A helical minibinder against Vibrio cholerae UPF0178

A phenylalanine stood out from one helix of the target, surrounded by isoleucine and methionine side chains and, farther out, by arginines and glutamates. The target was the UPF0178 protein VC0395_A0405/VC395_0897 of Vibrio cholerae serotype O1. All structures and binding effects here were predicted by computer, not measured at the bench.

Target sequence: MKIWVDADACPKVIRETLIRAAERTGVECTFVANHLIPLPKRDNIRALQVSSGFDIADNEIVRRTEAGDLVITADIPLADEVISKGGLALNPRGELYTKETIKARLNIRDFMDTMRASGIQTGGPAALSQTERREFANHLDRILAKRTG

Starting binder: SDSEEIARRLKKEENLTKAELARNKRHIKEVKKLIKIAERMIKRAKKKGNKKLLKRLKKQLKGFKKYLKYLYKRRRKLKKKLRRIRRKMRAQ

Folding the sequences together gives this model.
Amino acid sequence: MKIWVDADACPKVIRETLIRAAERTGVECTFVANHLIPLPKRDNIRALQVSSGFDIADNEIVRRTEAGDLVITADIPLADEVISKGGLALNPRGELYTKETIKARLNIRDFMDTMRASGIQTGGPAALSQTERREFANHLDRILAKRTG
Amino acid sequence: SDSEEIARRLKKEENLTKAELARNKRHIKEVKKLIKIAERMIKRAKKKGNKKLLKRLKKQLKGFKKYLKYLYKRRRKLKKKLRRIRRKMRAQ
């Protein structure tokens, strides 16, 4: 199992949680971003800097993801592609995506676009809560505990 | 000890299941709101004769209703799981 992090949309506290988990477990963890990310010098913790641009980081993550890998992302289309390849997708807000829920999340995203095109205001995301941070850490720990089996 | 490890695992599972129930409740509320909005937009698209938008909206509404049914089924499973976990914790 390898962890791929869509780091451009990853909150700092979630990035720190991932770093600590990678240090503790030795799992390979790669942070993909269009900018430099300060990381501890460990053989298993890597940065992959990509060019700025539409979907460049997402495309690179999909290309590198293998079955059984974990991708950290809030981007629903990226999560859908990862799941289609047999990977796991975990949202920084603590939602573990499944085949059943990812289609519904895509439909909701598409409907939000339809509402915006019709002039309906959709609002923005709320701040990351302490409950969401705890949910993320709990899912991550469970996934990492199972990776040897 | 084995007993302490089992208790820790059960408490962790309880907390995660409670968080999943809270997330499920938020998703149910969200989807019900989207259904209402979609129904209003369908009514307006019919009045305007916008057949392409109407077809898209009807497909999206059908998907939301299917997802709502899934969310209710998931809620029942999570509530059952939580009761099972709590029964095992009392037996500790």
């Amino acid at each position: 199992m390898k962890i791929w992090v869509d780091a451009d949309a990853c909150p700092k506290v979630i990035r720190e949680t991932l770093i600590r988990a990678a240090e503790r477990t030795g799992v390979e963890c790669t942070f993909v971003a269009n900018h430099l990310i300060p990381l501890p010098k460990r053989d298993n913790i890597r940065a992959l800097q990509v060019s700025s641009g539409f979907d460049i980081a997402d495309n690179e993550i999909v290309r590198r993801t293998e079955a059984g890998d974990l991708v950290i992302t809030a981007d629903i289309p990226l999560a859908d592609e990862v799941i289609s390849k047999g990977g796991l997708a975990l949202n920084p807000r603590g939602e573990l995506y499944t085949k059943e829920t990812i289609k519904a999340r895509l439909n909701i995203r598409d409907f939000m676009d339809t509402m915006r095109a019709s002039g309906i205001q959709t609002g923005g995301p709320a701040a990351l809560s302490q409950t969401e941070r705890r949910e993320f850490a709990n899912h991550l720990d469970r996934i990492l505990a199972k990776r040897t089996g | 000890s084995d007993s302490e490890e089992i208790a820790r695992r059960l408490k962790k599972e309880e907390n995660l299941t409670k968080a999943e129930l809270a997330r499920n409740k938020r998703h149910i509320k969200e989807v019900k709101k989207l259904i209402k909005i979609a129904e209003r937009m369908i009514k307006r698209a019919k009045k305007k004769g916008n057949k392409k938008l109407l077809k898209r909206l009807k497909k999206q509404l059908k998907g939301f209703k299917k997802y709502l049914k899934y969310l209710y089924k998931r809620r029942r499973k999570l509530k059952k799981k939580l009761r099972r976990i709590r029964r095992k914790m009392r037996a500790q």

The binder had 92 residues, so every residue numbered 93 or higher below belongs to the target. At the start, binder Leu34, Ile37, Ala38 and Met41 on the first helix, with Gln60 and Phe64 on the second, enclosed target Phe111. Binder Glu13, Arg23 and Glu30 formed salt bridges. Each mutant was made from the best design so far, the incumbent, and compared with it.

The first mutant changed arginine 23 to asparagine, glutamate 30 to methionine, phenylalanine 64 to valine and tyrosine 67 to leucine. The predicted outcome was a large loss of affinity. No reliable bound arrangement emerged. Arg23 had paired with target Glu95 and Glu135, Glu30 with Arg105, and both rings had lain against the helix bearing Phe111, so probably too much was removed at once.

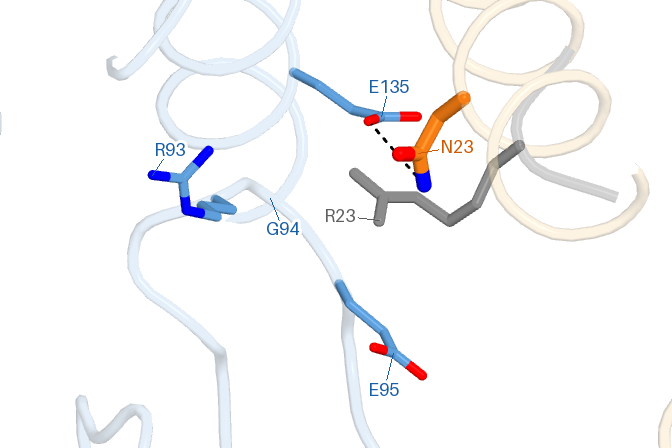
Arginine 23 to asparagine near target Arg93, Glu95 and Glu135, with the old side chain gray, the new one orange and target residues blue. Dashes in these pictures mark polar contacts in a single prediction; some don't hold up in repeat predictions, and the text doesn't count them.

With arginine 23 to tyrosine, glutamine 60 to asparagine, glycine 63 to serine and phenylalanine 64 to isoleucine, the binder was expected to bind less avidly. Asn60 and Ser63 hydrogen-bonded to target Asn107, but Tyr23 only grazed the arginine's glutamate partners, and Ile64 kept Phe111 while losing Asn107 and Ile108. The new polar contacts apparently did not cover the losses.

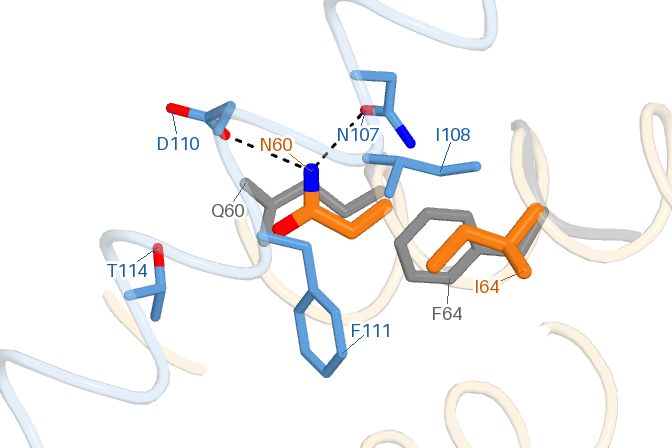
Glutamine 60 to asparagine and phenylalanine 64 to isoleucine, beside target Asn107, Asp110 and Phe111.

For the binder carrying glutamate 20 to methionine and tyrosine 67 to phenylalanine, predicted association was on par with the incumbent, which stayed. Met20 settled against target His139, while binder Glu30 lost its salt bridge. Phe67 rested on target Ala104 as the tyrosine had, suggesting that the hydroxyl mattered little.

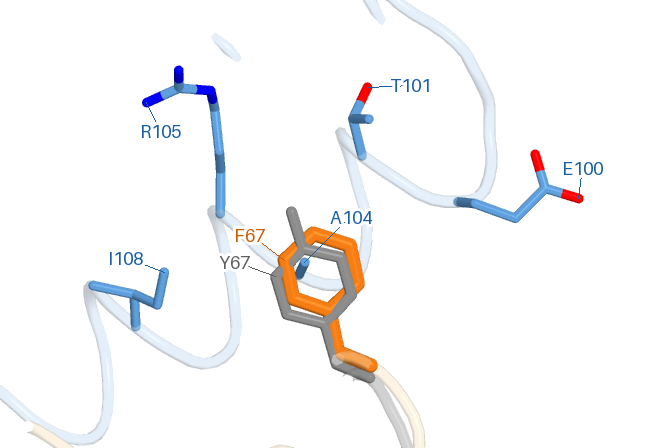
Tyrosine 67 to phenylalanine, with target Thr101, Ala104 and Ile108.

The next mutant took phenylalanine 64 to tyrosine and tyrosine 67 to isoleucine. In silico, its affinity declined steeply. The binder could not be placed with confidence, leaving no new contacts to inspect. A hydroxyl may have fitted poorly where Phe64 met target Ile108 and Phe111, or isoleucine may have been a poor substitute for the ring over Ala104.

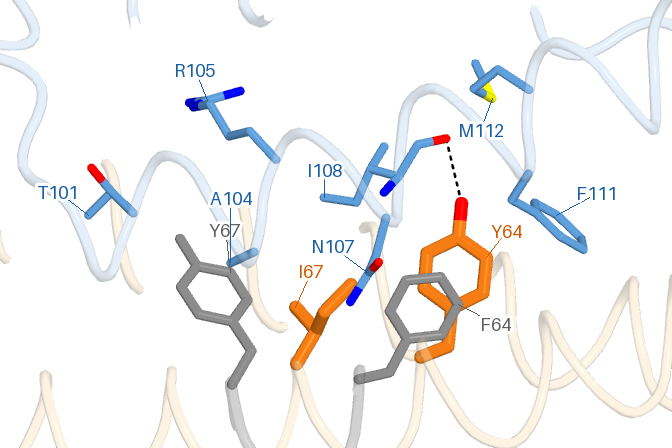
Phenylalanine 64 to tyrosine and tyrosine 67 to isoleucine, along target Ala104, Ile108 and Phe111.

For lysine 12 to alanine with glutamate 30 to aspartate, the prediction was essentially no change in affinity, and neither edit was kept. Lys12 had only brushed the target. The shorter Asp30 no longer reached target Arg105, and binder Glu13 parted from Arg142, but a new salt bridge from binder Arg26 to Glu132 may have compensated.

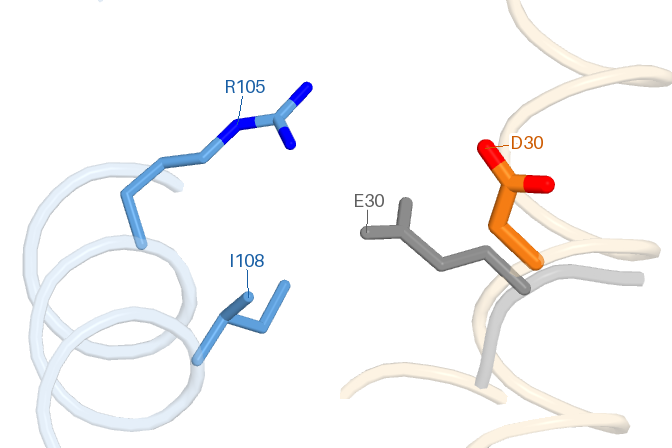
Glutamate 30 to aspartate, near target Arg105 and Ile108.

With alanine 19 to lysine, histidine 27 to asparagine, leucine 57 to asparagine and glycine 63 to alanine, the binder was predicted to bind far less avidly. No trustworthy complex was obtained. Ala19 had lain against target Glu135 and the others had made only glancing contacts, so the old interface did not explain a loss this large.

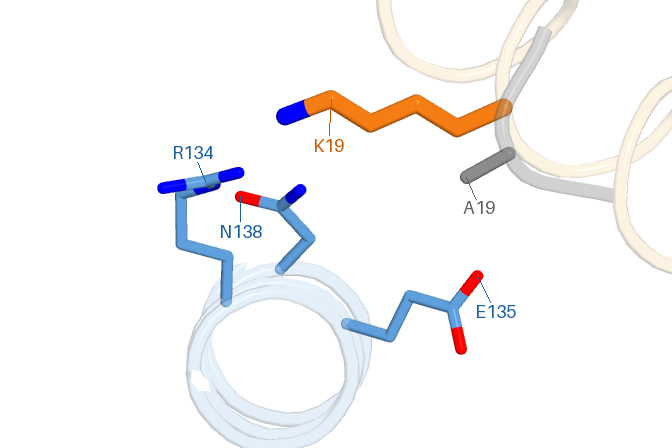
Alanine 19 to lysine, beside target Arg134, Glu135 and Asn138.

For the mutant with alanine 19 to arginine and arginine 56 to leucine, computed association roughly matched the incumbent's, and the edits were dropped. Arg19 gained a salt bridge to target Glu135 but sat near the positive Arg142, which lost its pairing with binder Glu13. These effects plausibly cancelled. Position 56 skimmed target Thr114 both before and after.

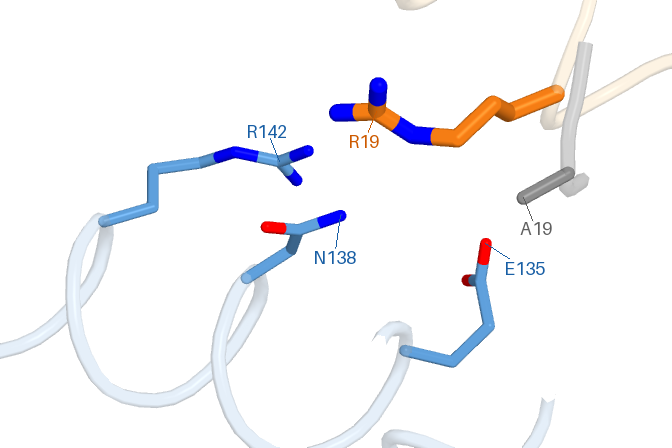
Alanine 19 to arginine, with target Glu135, Asn138 and Arg142.

After phenylalanine 64 to alanine and tyrosine 70 to asparagine, modelled affinity fell far below the incumbent's. Ala64 scarcely reached target Ile108, and Asn70 gave up the tyrosine's hold on Glu100 and Thr101. Binder Ile37 and Met41 also came away from Phe111, as though removing the rings had loosened the whole cluster.

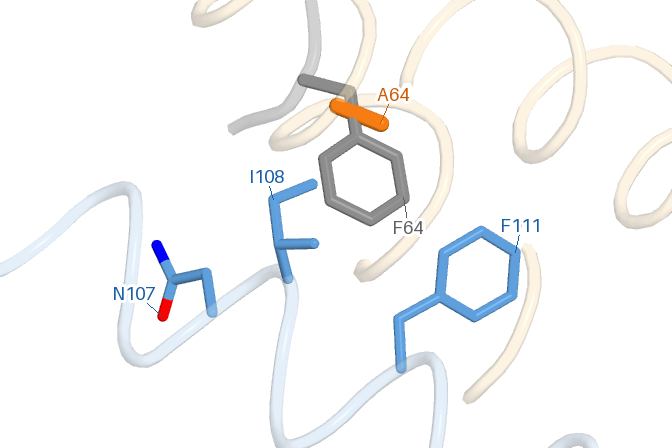
Phenylalanine 64 to alanine, facing target Asn107, Ile108 and Phe111.

Another mutant combined lysine 12 to alanine, alanine 19 to leucine, leucine 34 to tyrosine and arginine 84 to alanine. The predicted outcome was a gain of affinity, and all four edits passed into the new incumbent. Leu19 reached target Arg134 as well as Glu135, and Tyr34 added Met112 to its contacts with Ile108 and Phe111. Neither new alanine made a lasting contact. Broader packing by the larger side chains was the likely cause, though no edit was tested alone.

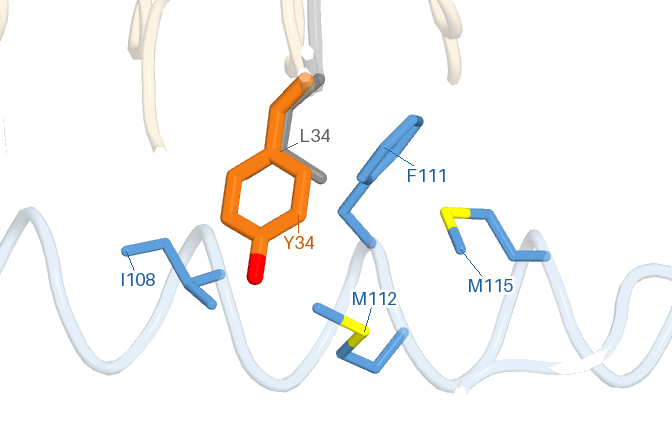
Leucine 34 to tyrosine, among target Ile108, Phe111, Met112 and Met115.

With glutamate 20 to histidine, glutamate 30 to alanine, methionine 41 to valine and leucine 57 to valine, the binder was expected to bind much less avidly. Met41 had spanned target Phe111, Thr114, Met115 and Ile120, whereas valine reached only Met115. Val57 drew back from Phe111, His20 barely met His139, and Ala30 could not pair with Arg105. The cost may have been spread across all of these.

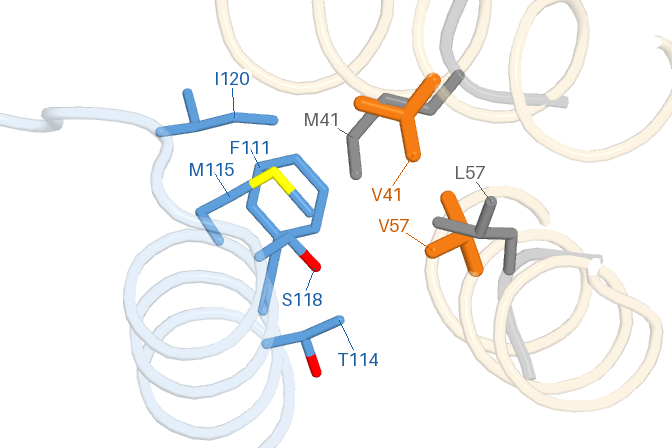
Methionine 41 to valine and leucine 57 to valine, around target Phe111, Thr114, Met115 and Ile120.

For the binder carrying leucine 57 to lysine and tyrosine 70 to lysine, modelled association was strongly disfavored relative to the incumbent. Leu57 had packed against target Phe111 and Tyr70 against Glu100, and the lysines only grazed those partners. Lys70 formed no salt bridge despite the nearby acid, suggesting that these positions needed packing surface more than charge.

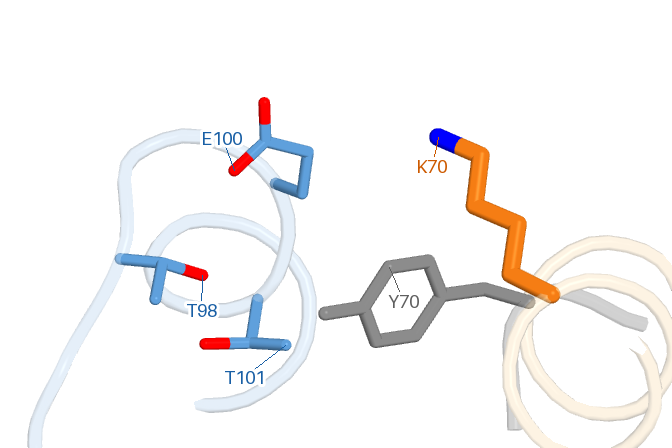
Tyrosine 70 to lysine, near target Thr98, Glu100 and Thr101.

In silico, the mutant with glutamate 13 to tyrosine and glutamate 20 to lysine declined in affinity. Tyr13 lay against target Arg142 with a hydrogen bond in place of the salt bridge, and Lys20 slipped off His139. Removing acids and adding a base probably suited this arginine's neighborhood poorly.

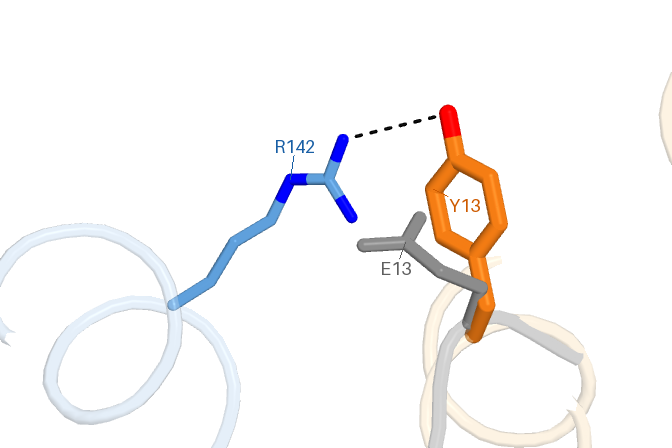
Glutamate 13 to tyrosine, beside target Arg142.

Histidine 27 to aspartate came next, with glutamate 39 to lysine. The prediction was a gain of affinity, and both were carried forward. His27 had hydrogen-bonded to target Arg105, and Asp27 made a salt bridge there, apparently worth the price of sitting near the negative Glu95. Position 39 made no steady contact, so the aspartate was the likelier contributor, although it was not isolated.

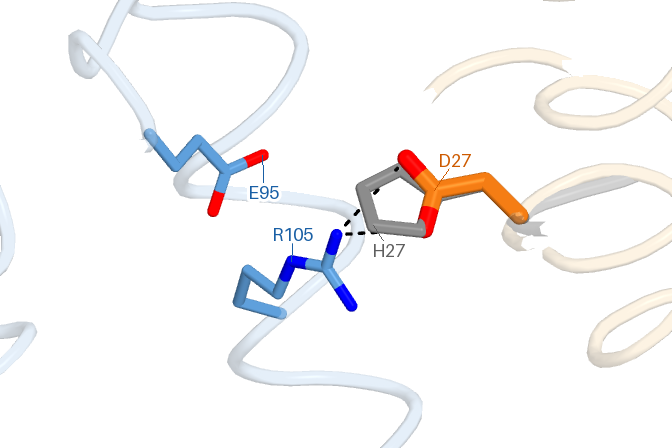
Histidine 27 to aspartate, with target Glu95 and Arg105.

With leucine 16 to serine and methionine 41 to asparagine, the binder was predicted to bind much as before, and the incumbent stood. Ser16 traded packing for hydrogen bonds to target Asn138 and Arg142, while Asn41 retained only Met115. New polar contacts, including a salt bridge from binder Glu20 to Arg142, may have made up the difference. Methionine's long reach was evidently not indispensable.

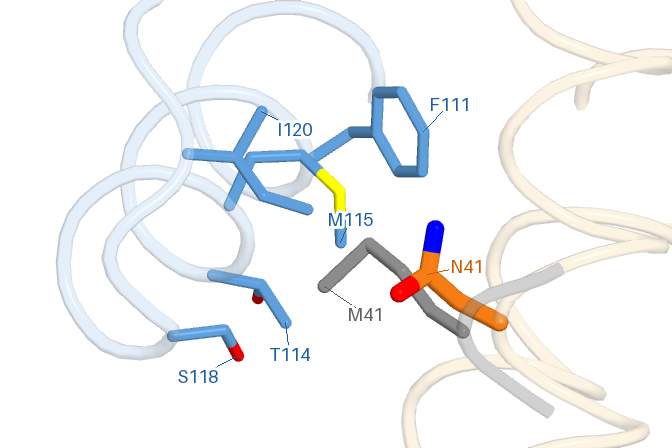
Methionine 41 to asparagine, near target Phe111, Thr114, Met115 and Ile120.

For aspartate 27 to asparagine with tyrosine 34 to phenylalanine, computed association was about level with the incumbent, and neither was adopted. Phe34 kept the tyrosine's partners and added target Met115, so the ring seemed sufficient for packing. Target Arg105 lost its salt bridges to binder positions 27 and 30. Either those were worth little here, or the extra packing offset them.

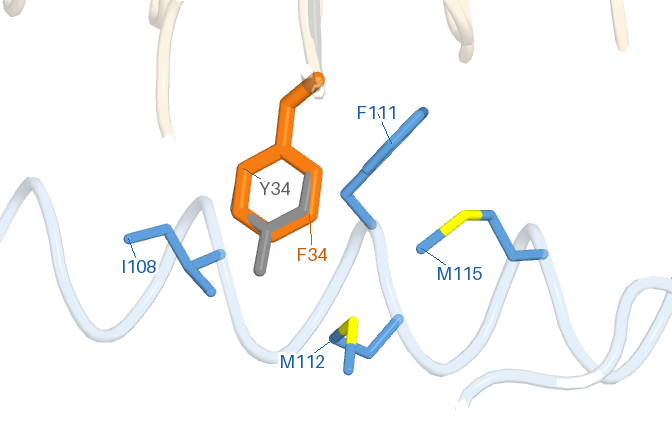
Tyrosine 34 to phenylalanine, against target Ile108, Phe111, Met112 and Met115.

With leucine 54 to alanine and phenylalanine 64 to histidine, modelled affinity improved slightly, and this mutant became the incumbent. His64 kept a flat ring against target Ile108 and Phe111 while hydrogen-bonding to Asn107, a plausible match for that partly polar surface. Binder Leu57, Tyr67 and Tyr70 also extended their packing. Position 54 made no lasting contact, though an indirect contribution could not be excluded.

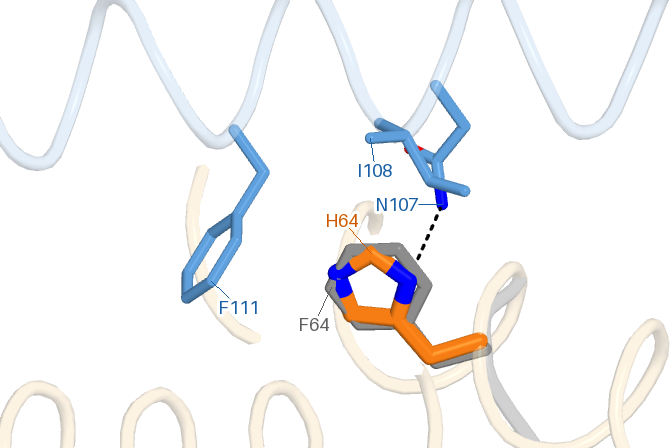
Phenylalanine 64 to histidine, beside target Asn107, Ile108 and Phe111.

For leucine 19 to isoleucine with histidine 64 to tyrosine, the predicted outcome was a large loss of affinity. Ile19 let go of target Arg134, and binder Leu16 and Glu20 lifted from His139. Tyr64 still packed on Ile108 and Phe111 and hydrogen-bonded to the backbone of Asn107, so its own contacts did not explain the fall. Both mutants with tyrosine here fared badly, hinting that it was too long, but each carried a second edit.

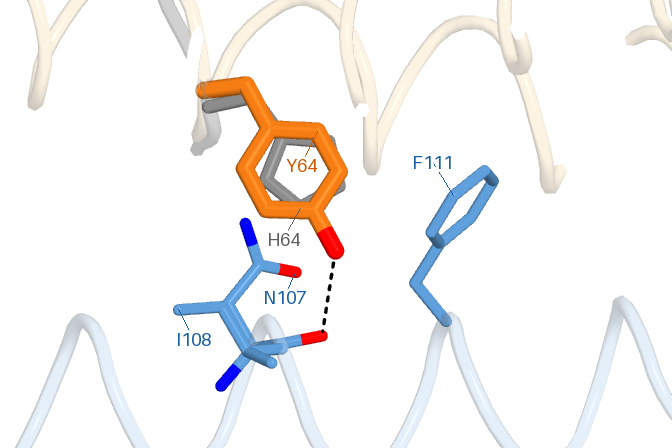
Histidine 64 to tyrosine, with target Asn107, Ile108 and Phe111.

The best design overall was therefore the mutant that introduced Ala54 and His64, having inherited Ala12, Leu19, Asp27, Tyr34, Lys39 and Ala84. It was predicted to bind far better than the starting design, through a confidently modelled interface.

Final binder: SDSEEIARRLKAEENLTKLELARNKRDIKEVKKYIKIAKRMIKRAKKKGNKKLAKRLKKQLKGHKKYLKYLYKRRRKLKKKLRAIRRKMRAQ

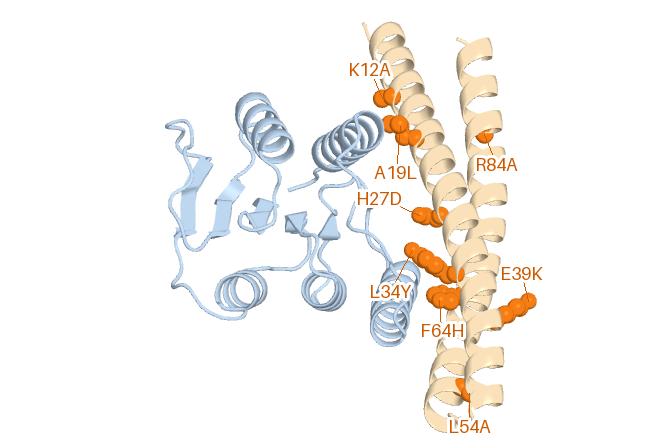
The final complex, with the target pale blue, the binder pale orange and side chains that differ from the start as orange spheres.

Taken together, the predictions favored a largely nonpolar enclosure for target Phe111 and its neighbors, built from binder Ile37, Ala38, Met41 and Leu57 and an aromatic ring at 34, with Gln60 hydrogen-bonding at its edge. They favored histidine or phenylalanine at binder position 64, and rings at 67 and 70 to cover target Ala104, Glu100 and Thr101. Along the charged part of the site, they favored binder Arg23 against Glu95 and Glu135, an acid at 27 facing Arg105, acids at 13 and 20 near Arg142, and leucines at 16 and 19 on the helix bearing Asn138. Polar replacements at 16 and 41 were tolerated together, when new polar contacts accompanied them.

The changes to avoid, all judged from combined edits, were aliphatic residues or tyrosine at 64, loss of the ring at 67 or 70, smaller or polar residues at 57, removal of Arg23, and giving up both acids near target Arg142. The predicted gains came where the existing packing was largely preserved and a side chain reached a little farther or found a better polar partner.